# Minibinder replacements against a Caudoviricetes tape measure protein

The target was the tape measure protein of an unclassified Caudoviricetes virus, possibly just one domain of it.

Target sequence: MKVVKVVINVASTLFDLSDKALEKYSKLSGIPEYYLDARRISRHCPHLVRIVEEMGVEADTEDTALVIEEVKGDRYHILSTKEGVEYVITPEIVENIKWVRAI

Starting binder: SYPRRMEALKELLQAIAEKQGVEVTITPLSGNEYRVAIRDKNGDSREKDVTLDTDKPESYAMQDFFKAILAFLASFLKEQAEEEEDQ

Backbone model:
């Protein structure tokens, strides 16, 4: 079964990237930093995954706790509390969800 | 804090359960133990006691707790679907 790496935030804040992580994402993706919104970046994007794996805590803002969640299969959905804590689910459990296709 | 995180998690799980036509409840027992109950529309229910690992940082403990409940829910829904196919 395929495993997909997905970036989520497990702290009580909204998902975000440090300025250094956004700058690195801009260089890797070729998208100018002005156009980037961390919350719109695909959570399984190889550039994003690489940034979080390589930078560790330097990818965090002062409030986030970014982690790599490994998902079995090719689809996921990210749930978020009002406070911004994120959880990942897959289709084996839930119907009628807008799944993010990882492939 | 755990009380706020637990209430927020219950809201997410209840939203998932509603989409699946089941009810999920989480009842504190003693210490860091919780009883998770799932009930379908026919009144069939199952319970499982799940431990919140307070030796971990709160964010990680809540992730493990969610995954344990999700695995329990998945098992329940799979059994429910298999019973419906056999009918």
């Amino acid at each position: 079964m395929k495993v997909v790496k997905v970036v989520i935030n497990v702290a009580s804040t909204l998902f975000d990237l440090s300025d250094k992580a956004l700058e690195k994402y801009s260089k890797l993706s070729g998208i100018p930093e002005y156009y980037l919104d961390a919350r719109r970046i695909s959570r399984h994007c190889p550039h994003l995954v690489r940034i979080v794996e390589e930078m560790g805590v330097e990818a965090d803002t002062e409030d986030t706790a970014l982690v790599i969640e490994e998902v079995k299969g090719d689809r996921y959905h990210i749930l978020s509390t009002k406070e911004g804590v994120e959880y990942v689910i897959t289709p084996e459990i839930v119907e009628n969800i807008k799944w993010v296709r990882a492939i | 804090s755990y009380p706020r995180r637990m209430e927020a998690l219950k809201e997410l799980l209840q939203a998932i359960a509603e989409k699946q036509g089941v009810e999920v409840t989480i009842t504190p027992l003693s210490g860091n133990e919780y009883r998770v109950a799932i009930r379908d529309k026919n009144g069939d229910s199952r319970e499982k006691d799940v431990t919140l690992d307070t030796d971990k940082p709160e964010s990680y403990a809540m992730q493990d707790f969610f995954k344990a409940i999700l695995a329990f829910l998945a098992s329940f829904l799979k059994e429910q679907a298999e019973e419906e196919e056999d009918q």

Every structure and outcome here came from a computer's prediction of the interface, and none was measured in a lab.

## The target's loop edge and strand surface

The first mutant was Q20→W, in the binder's first helix, where the glutamine lay against V94 in a target loop. Its predicted affinity sank below that of the running best, at this point the starting design. The tryptophan rested on target I97 instead of V94. The rigid ring may have fitted this edge less well than a slender, flexible side chain.

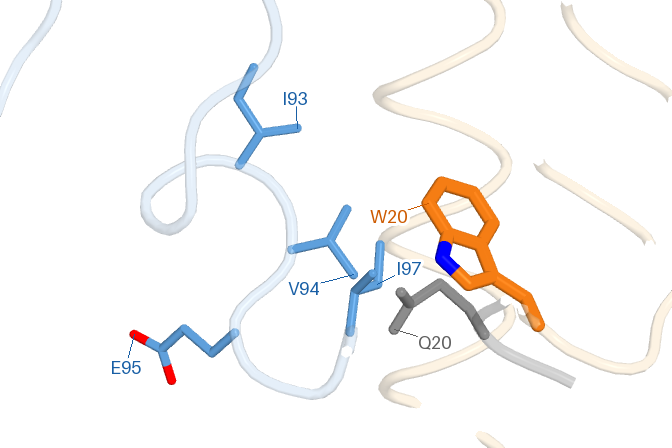
Q20→W near target I93, V94, E95 and I97, with the old side chain in gray, the new one in orange and target residues in blue. In every panel, a dashed line is a polar contact in that particular model; the discussion ignores those that don't recur across predictions.

F66→I replaced a ring in the binder's second helix that sat against Y87 and I89 on a target strand. The predicted interaction suffered badly, and the binder could no longer be placed reliably on the target. Isoleucine is hydrophobic too, so the ring's reach and flat shape probably mattered.

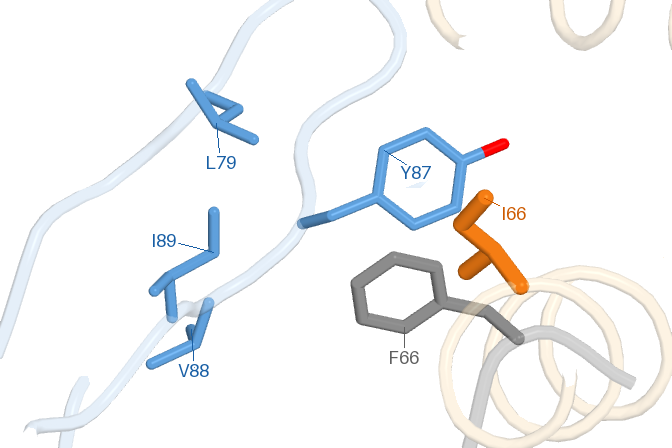
F66→I with target L79, Y87, V88 and I89.

L12→V shortened a first-helix leucine that spanned target L79, S80, T81 and Y87. This was predicted to leave the binder about as able to bind as before. Valine reached only L79, which suggested that the leucine's wider coverage was dispensable. Leucine stayed in the running best.

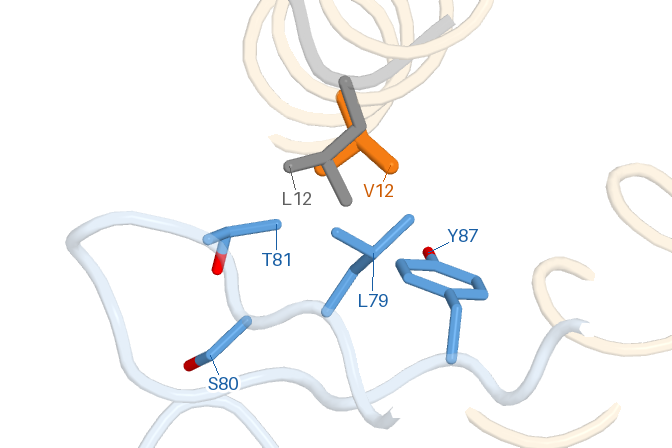
L12→V with target L79, S80, T81 and Y87.

One helical turn away, L9→F changed a binder leucine that touched target Y87. The prediction was a probable wash, and the replacement was not kept. Phenylalanine still met Y87, while binder L12 lost touch with target T81. There seemed to be room for a nonpolar ring, but no net reward for it.

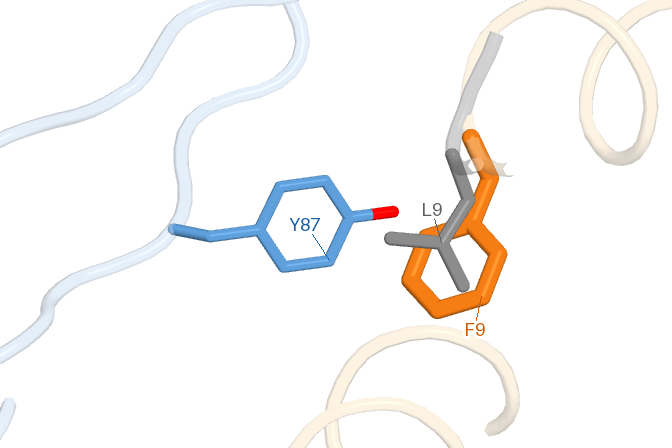
L9→F beside target Y87.

In the second helix, M62→F replaced a methionine that only grazed target Y87. Predicted affinity rose, and this mutant became the running best. The phenylalanine also just grazed Y87, and binder R5 lost its hydrogen bond to target S12, so the contacts did not explain the gain. The stiffer side chain may have steadied the binder's own packing.

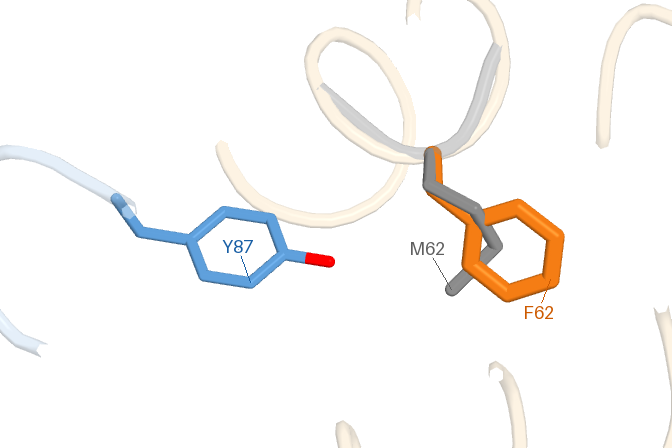
M62→F beside target Y87.

## Polar side chains and the patch around target Y87

With F62 in place, K19→L changed a first-helix lysine that leaned on I97 in a target loop. The modelled interaction was essentially unaffected. Leucine touched I97 as well, suggesting that the positive charge contributed little. The running best kept its lysine.

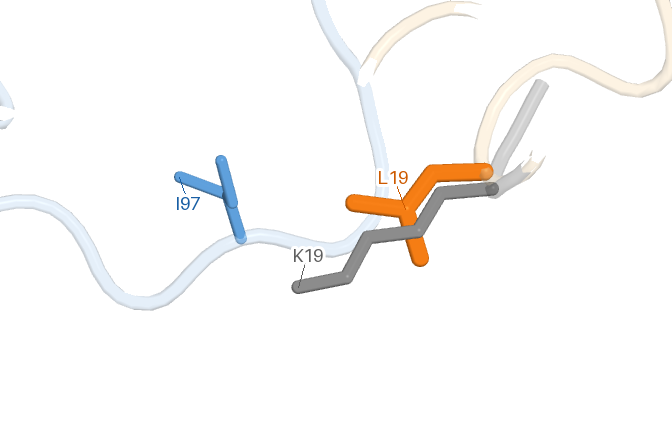
K19→L beside target I97.

K67→Q replaced a second-helix lysine that formed a salt bridge with E69 on a target strand. The binder was predicted to come out less able to bind, so the replacement was dropped. Glutamine made a hydrogen bond to the backbone of target V88, but that neutral contact apparently did not make up for the lost charge pair.

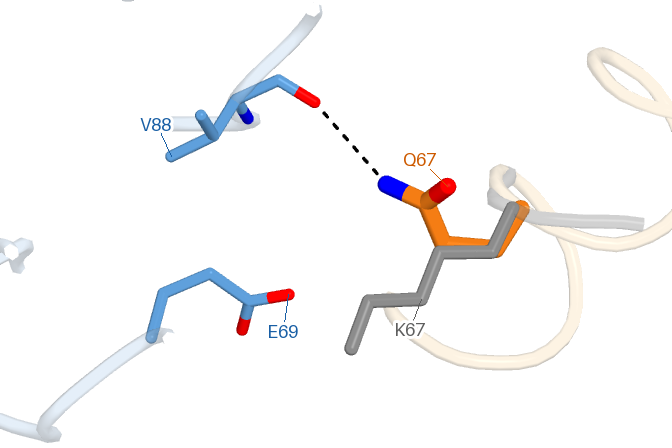
K67→Q with target E69 and V88.

F66→N put a small amide in place of the binder ring lying on target Y87 and I89. The prediction was a severe impairment, with no dependable arrangement of the complex. Asparagine is both short and polar, so it probably covered this hydrophobic patch poorly.

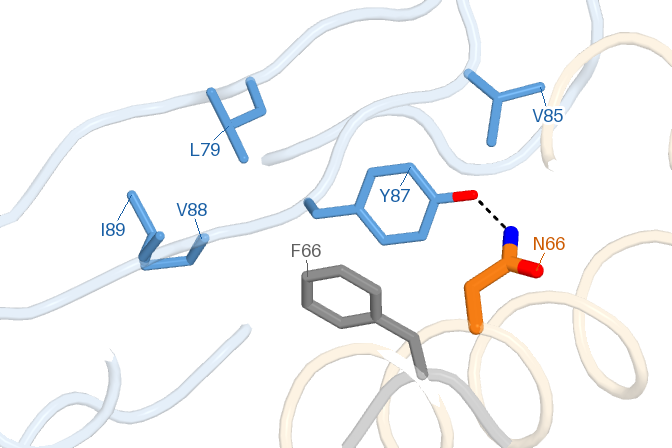
F66→N with target L79, V85, Y87, V88 and I89.

Q63→F changed a second-helix glutamine that nestled against target V10 and Y87 and hydrogen-bonded to the backbone of E86. Predicted affinity fell far below the running best, and the binder's position became uncertain. A phenylalanine side chain cannot make that hydrogen bond, and its bulk may also have crowded the site. This mutant could not separate those explanations.

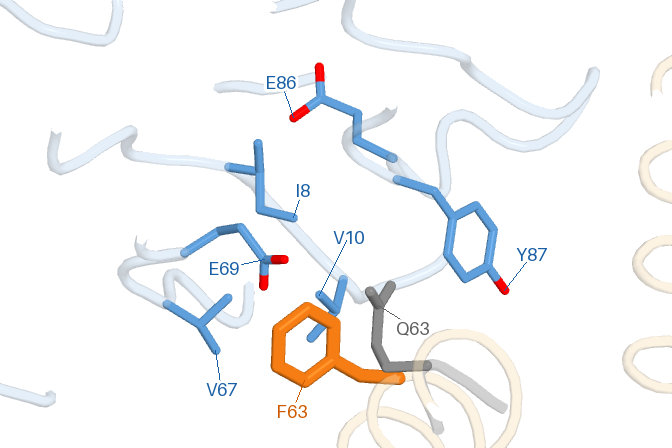
Q63→F with target I8, V10, V67, E69, E86 and Y87.

Back in the first helix, Q20→R replaced the glutamine next to target V94. The computed interaction was largely unchanged, and glutamine stayed. Arginine kept the V94 contact, lay against target I93 and hydrogen-bonded to its backbone, while binder A74 lost contact with I93. Those shifts may have cancelled out. Taken with the tryptophan result, this suggested that the edge suited flexible polar side chains.

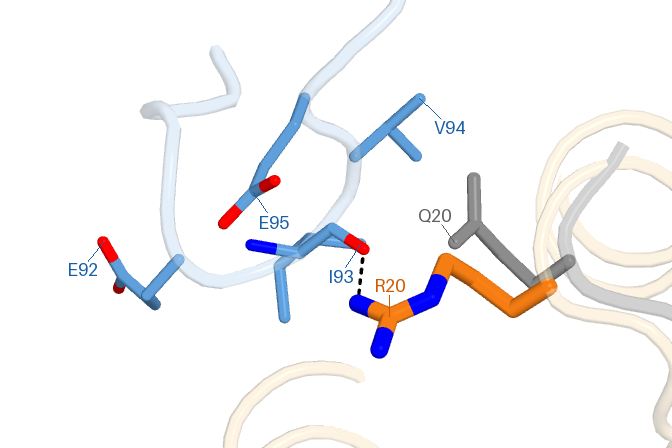
Q20→R with target E92, I93, V94 and E95.

## The target's T81 strand and neighboring surfaces

A8→G removed the methyl group of a first-helix alanine that sat against target T81. This was predicted to leave the binder better able to bind, and the mutant became the running best, carrying both G8 and F62. Glycine only brushed T81. Binder R5 gained a contact with target V85, while binder S59 lost its hydrogen bond to the backbone of target V10.

Glycine usually destabilizes a helix, but here the missing methyl may have let the helix settle differently against the target. The contacts alone did not establish that.

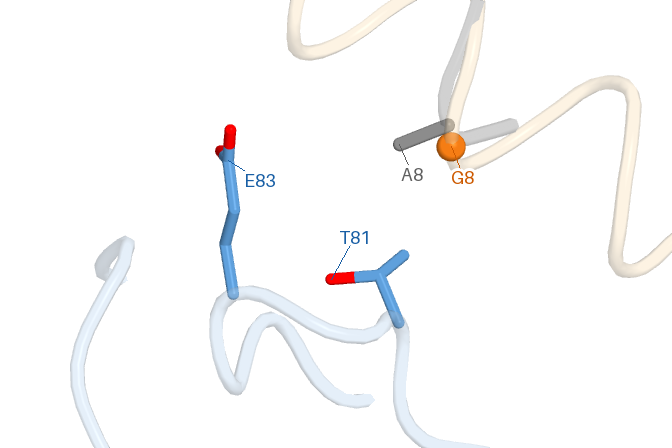
A8→G with target T81 and E83.

On that new background, F66→Q replaced the binder ring contacting target Y87 and I89. The predicted result was a heavy loss, again without a trustworthy placement of the binder. Glutamine is longer than asparagine but did not rescue the site. Together with the isoleucine mutant, these results pointed to a need for a large, probably aromatic, hydrophobic side chain.

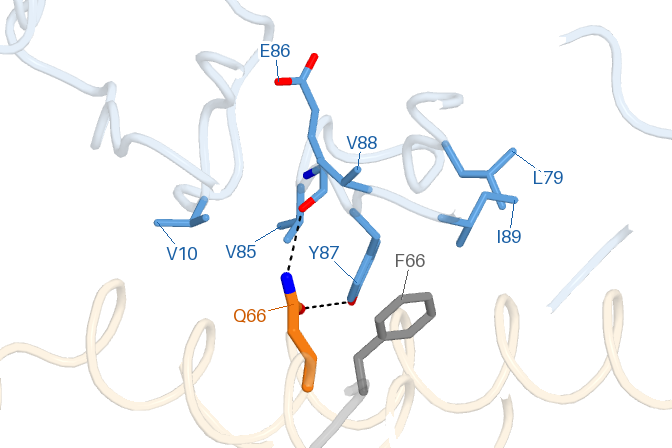
F66→Q with target V10, L79, V85, E86, Y87, V88 and I89.

K19→L was then tried with G8 present, where the binder's lysine only skimmed target N96 and I97. Predicted affinity stayed about level with the running best. Leucine made no lasting contact with the target and was not adopted. The position seemed too peripheral for either side chain to matter much.

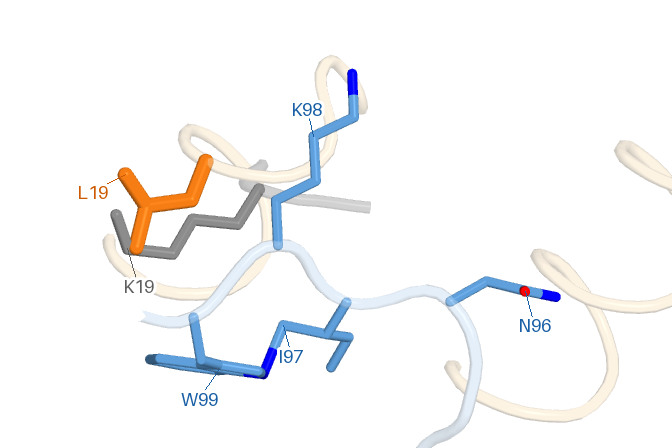
K19→L with target N96, I97, K98 and W99.

Y60→L replaced a second-helix tyrosine that rested on V67 in a target strand. The modelled interaction was about the same, so tyrosine stayed. Leucine had no consistent contact with the target, which implied that touching V67 contributed little.

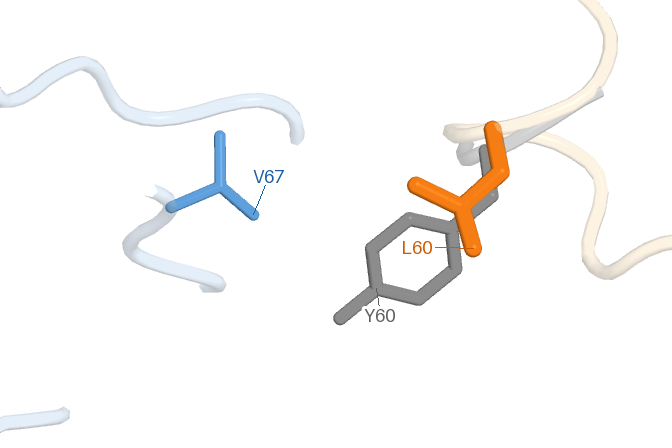
Y60→L beside target V67.

I16→V trimmed a first-helix isoleucine that contacted target L79. The binder was expected to bind about as well as before, and the running best stood. Valine still reached L79, binder F66 picked up a contact with that same residue, and binder R5 lost target V85. The neighboring ring may have compensated for the smaller side chain.

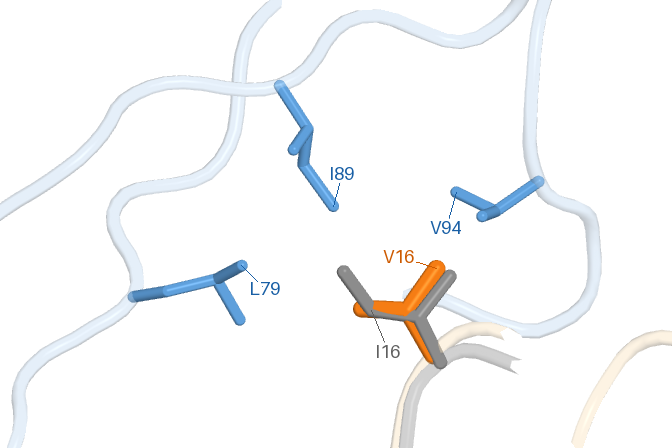
I16→V with target L79, I89 and V94.

L9→Y replaced the first-helix leucine lying against target Y87. The prediction was a large impairment, and the replacement was discarded. Tyrosine made only glancing contact with target T81 and Y87, although hydrogen bonds returned from binder R5 to target S12 and from binder S59 to the V10 backbone.

Since phenylalanine had been tolerated here, the hydroxyl's added length or polarity was the likely problem. However, phenylalanine was tried before F62 and G8 were introduced, so the changed surroundings could also have mattered.

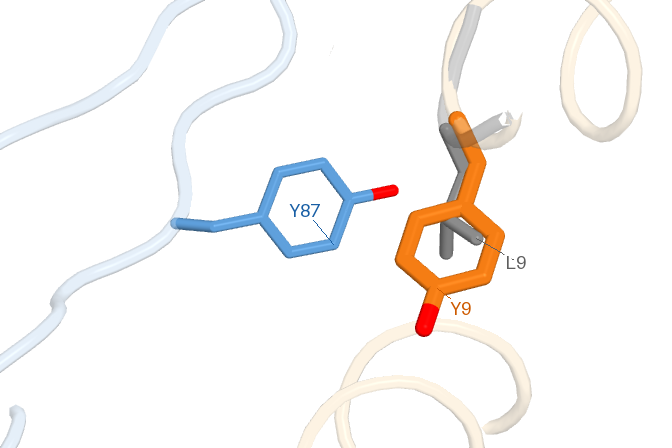
L9→Y beside target Y87.

## The whole interface

The best design overall was the starting binder with M62→F and A8→G. Its predicted binding was far better than at the start, and its interface was modelled with confidence.

Final binder: SYPRRMEGLKELLQAIAEKQGVEVTITPLSGNEYRVAIRDKNGDSREKDVTLDTDKPESYAFQDFFKAILAFLASFLKEQAEEEEDQ

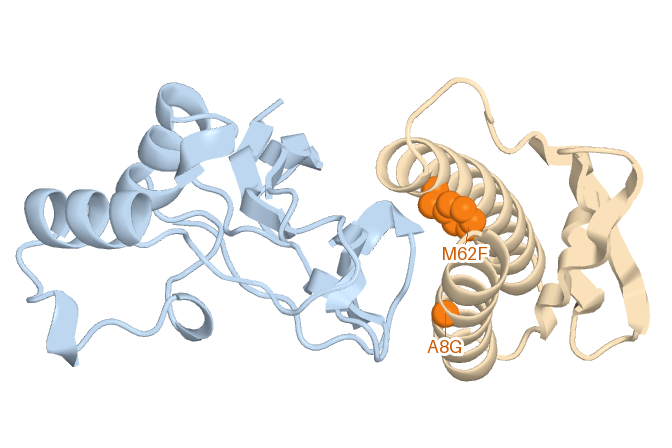
The final complex, with the target in pale blue, the binder in pale orange and the side chains that differ from the start as orange spheres.

The predictions favored a binder whose second helix held the surface around target Y87 with well-matched side chains. That meant phenylalanine at binder position 66 over target Y87 and I89, glutamine at 63 to hydrogen-bond with the E86 backbone, and a positive charge at 67 opposite E69. Binder L70 and A74 extended the hydrophobic contact to target I93, though neither was varied. Phenylalanine at 62 and glycine at 8 were preferred despite barely meeting the target, so their benefit was probably indirect.

On the first helix, the predictions were compatible with leucine at 9 against target Y87, leucine or valine at 12 and isoleucine or valine at 16 against L79, and a flexible polar residue at 20 near V94. Binder positions 19 and 60 both tolerated leucine.

The predictions argued most strongly against smaller or polar side chains at binder position 66, phenylalanine at 63 and tyrosine at 9, and also against tryptophan at 20 and giving up the salt bridge at 67.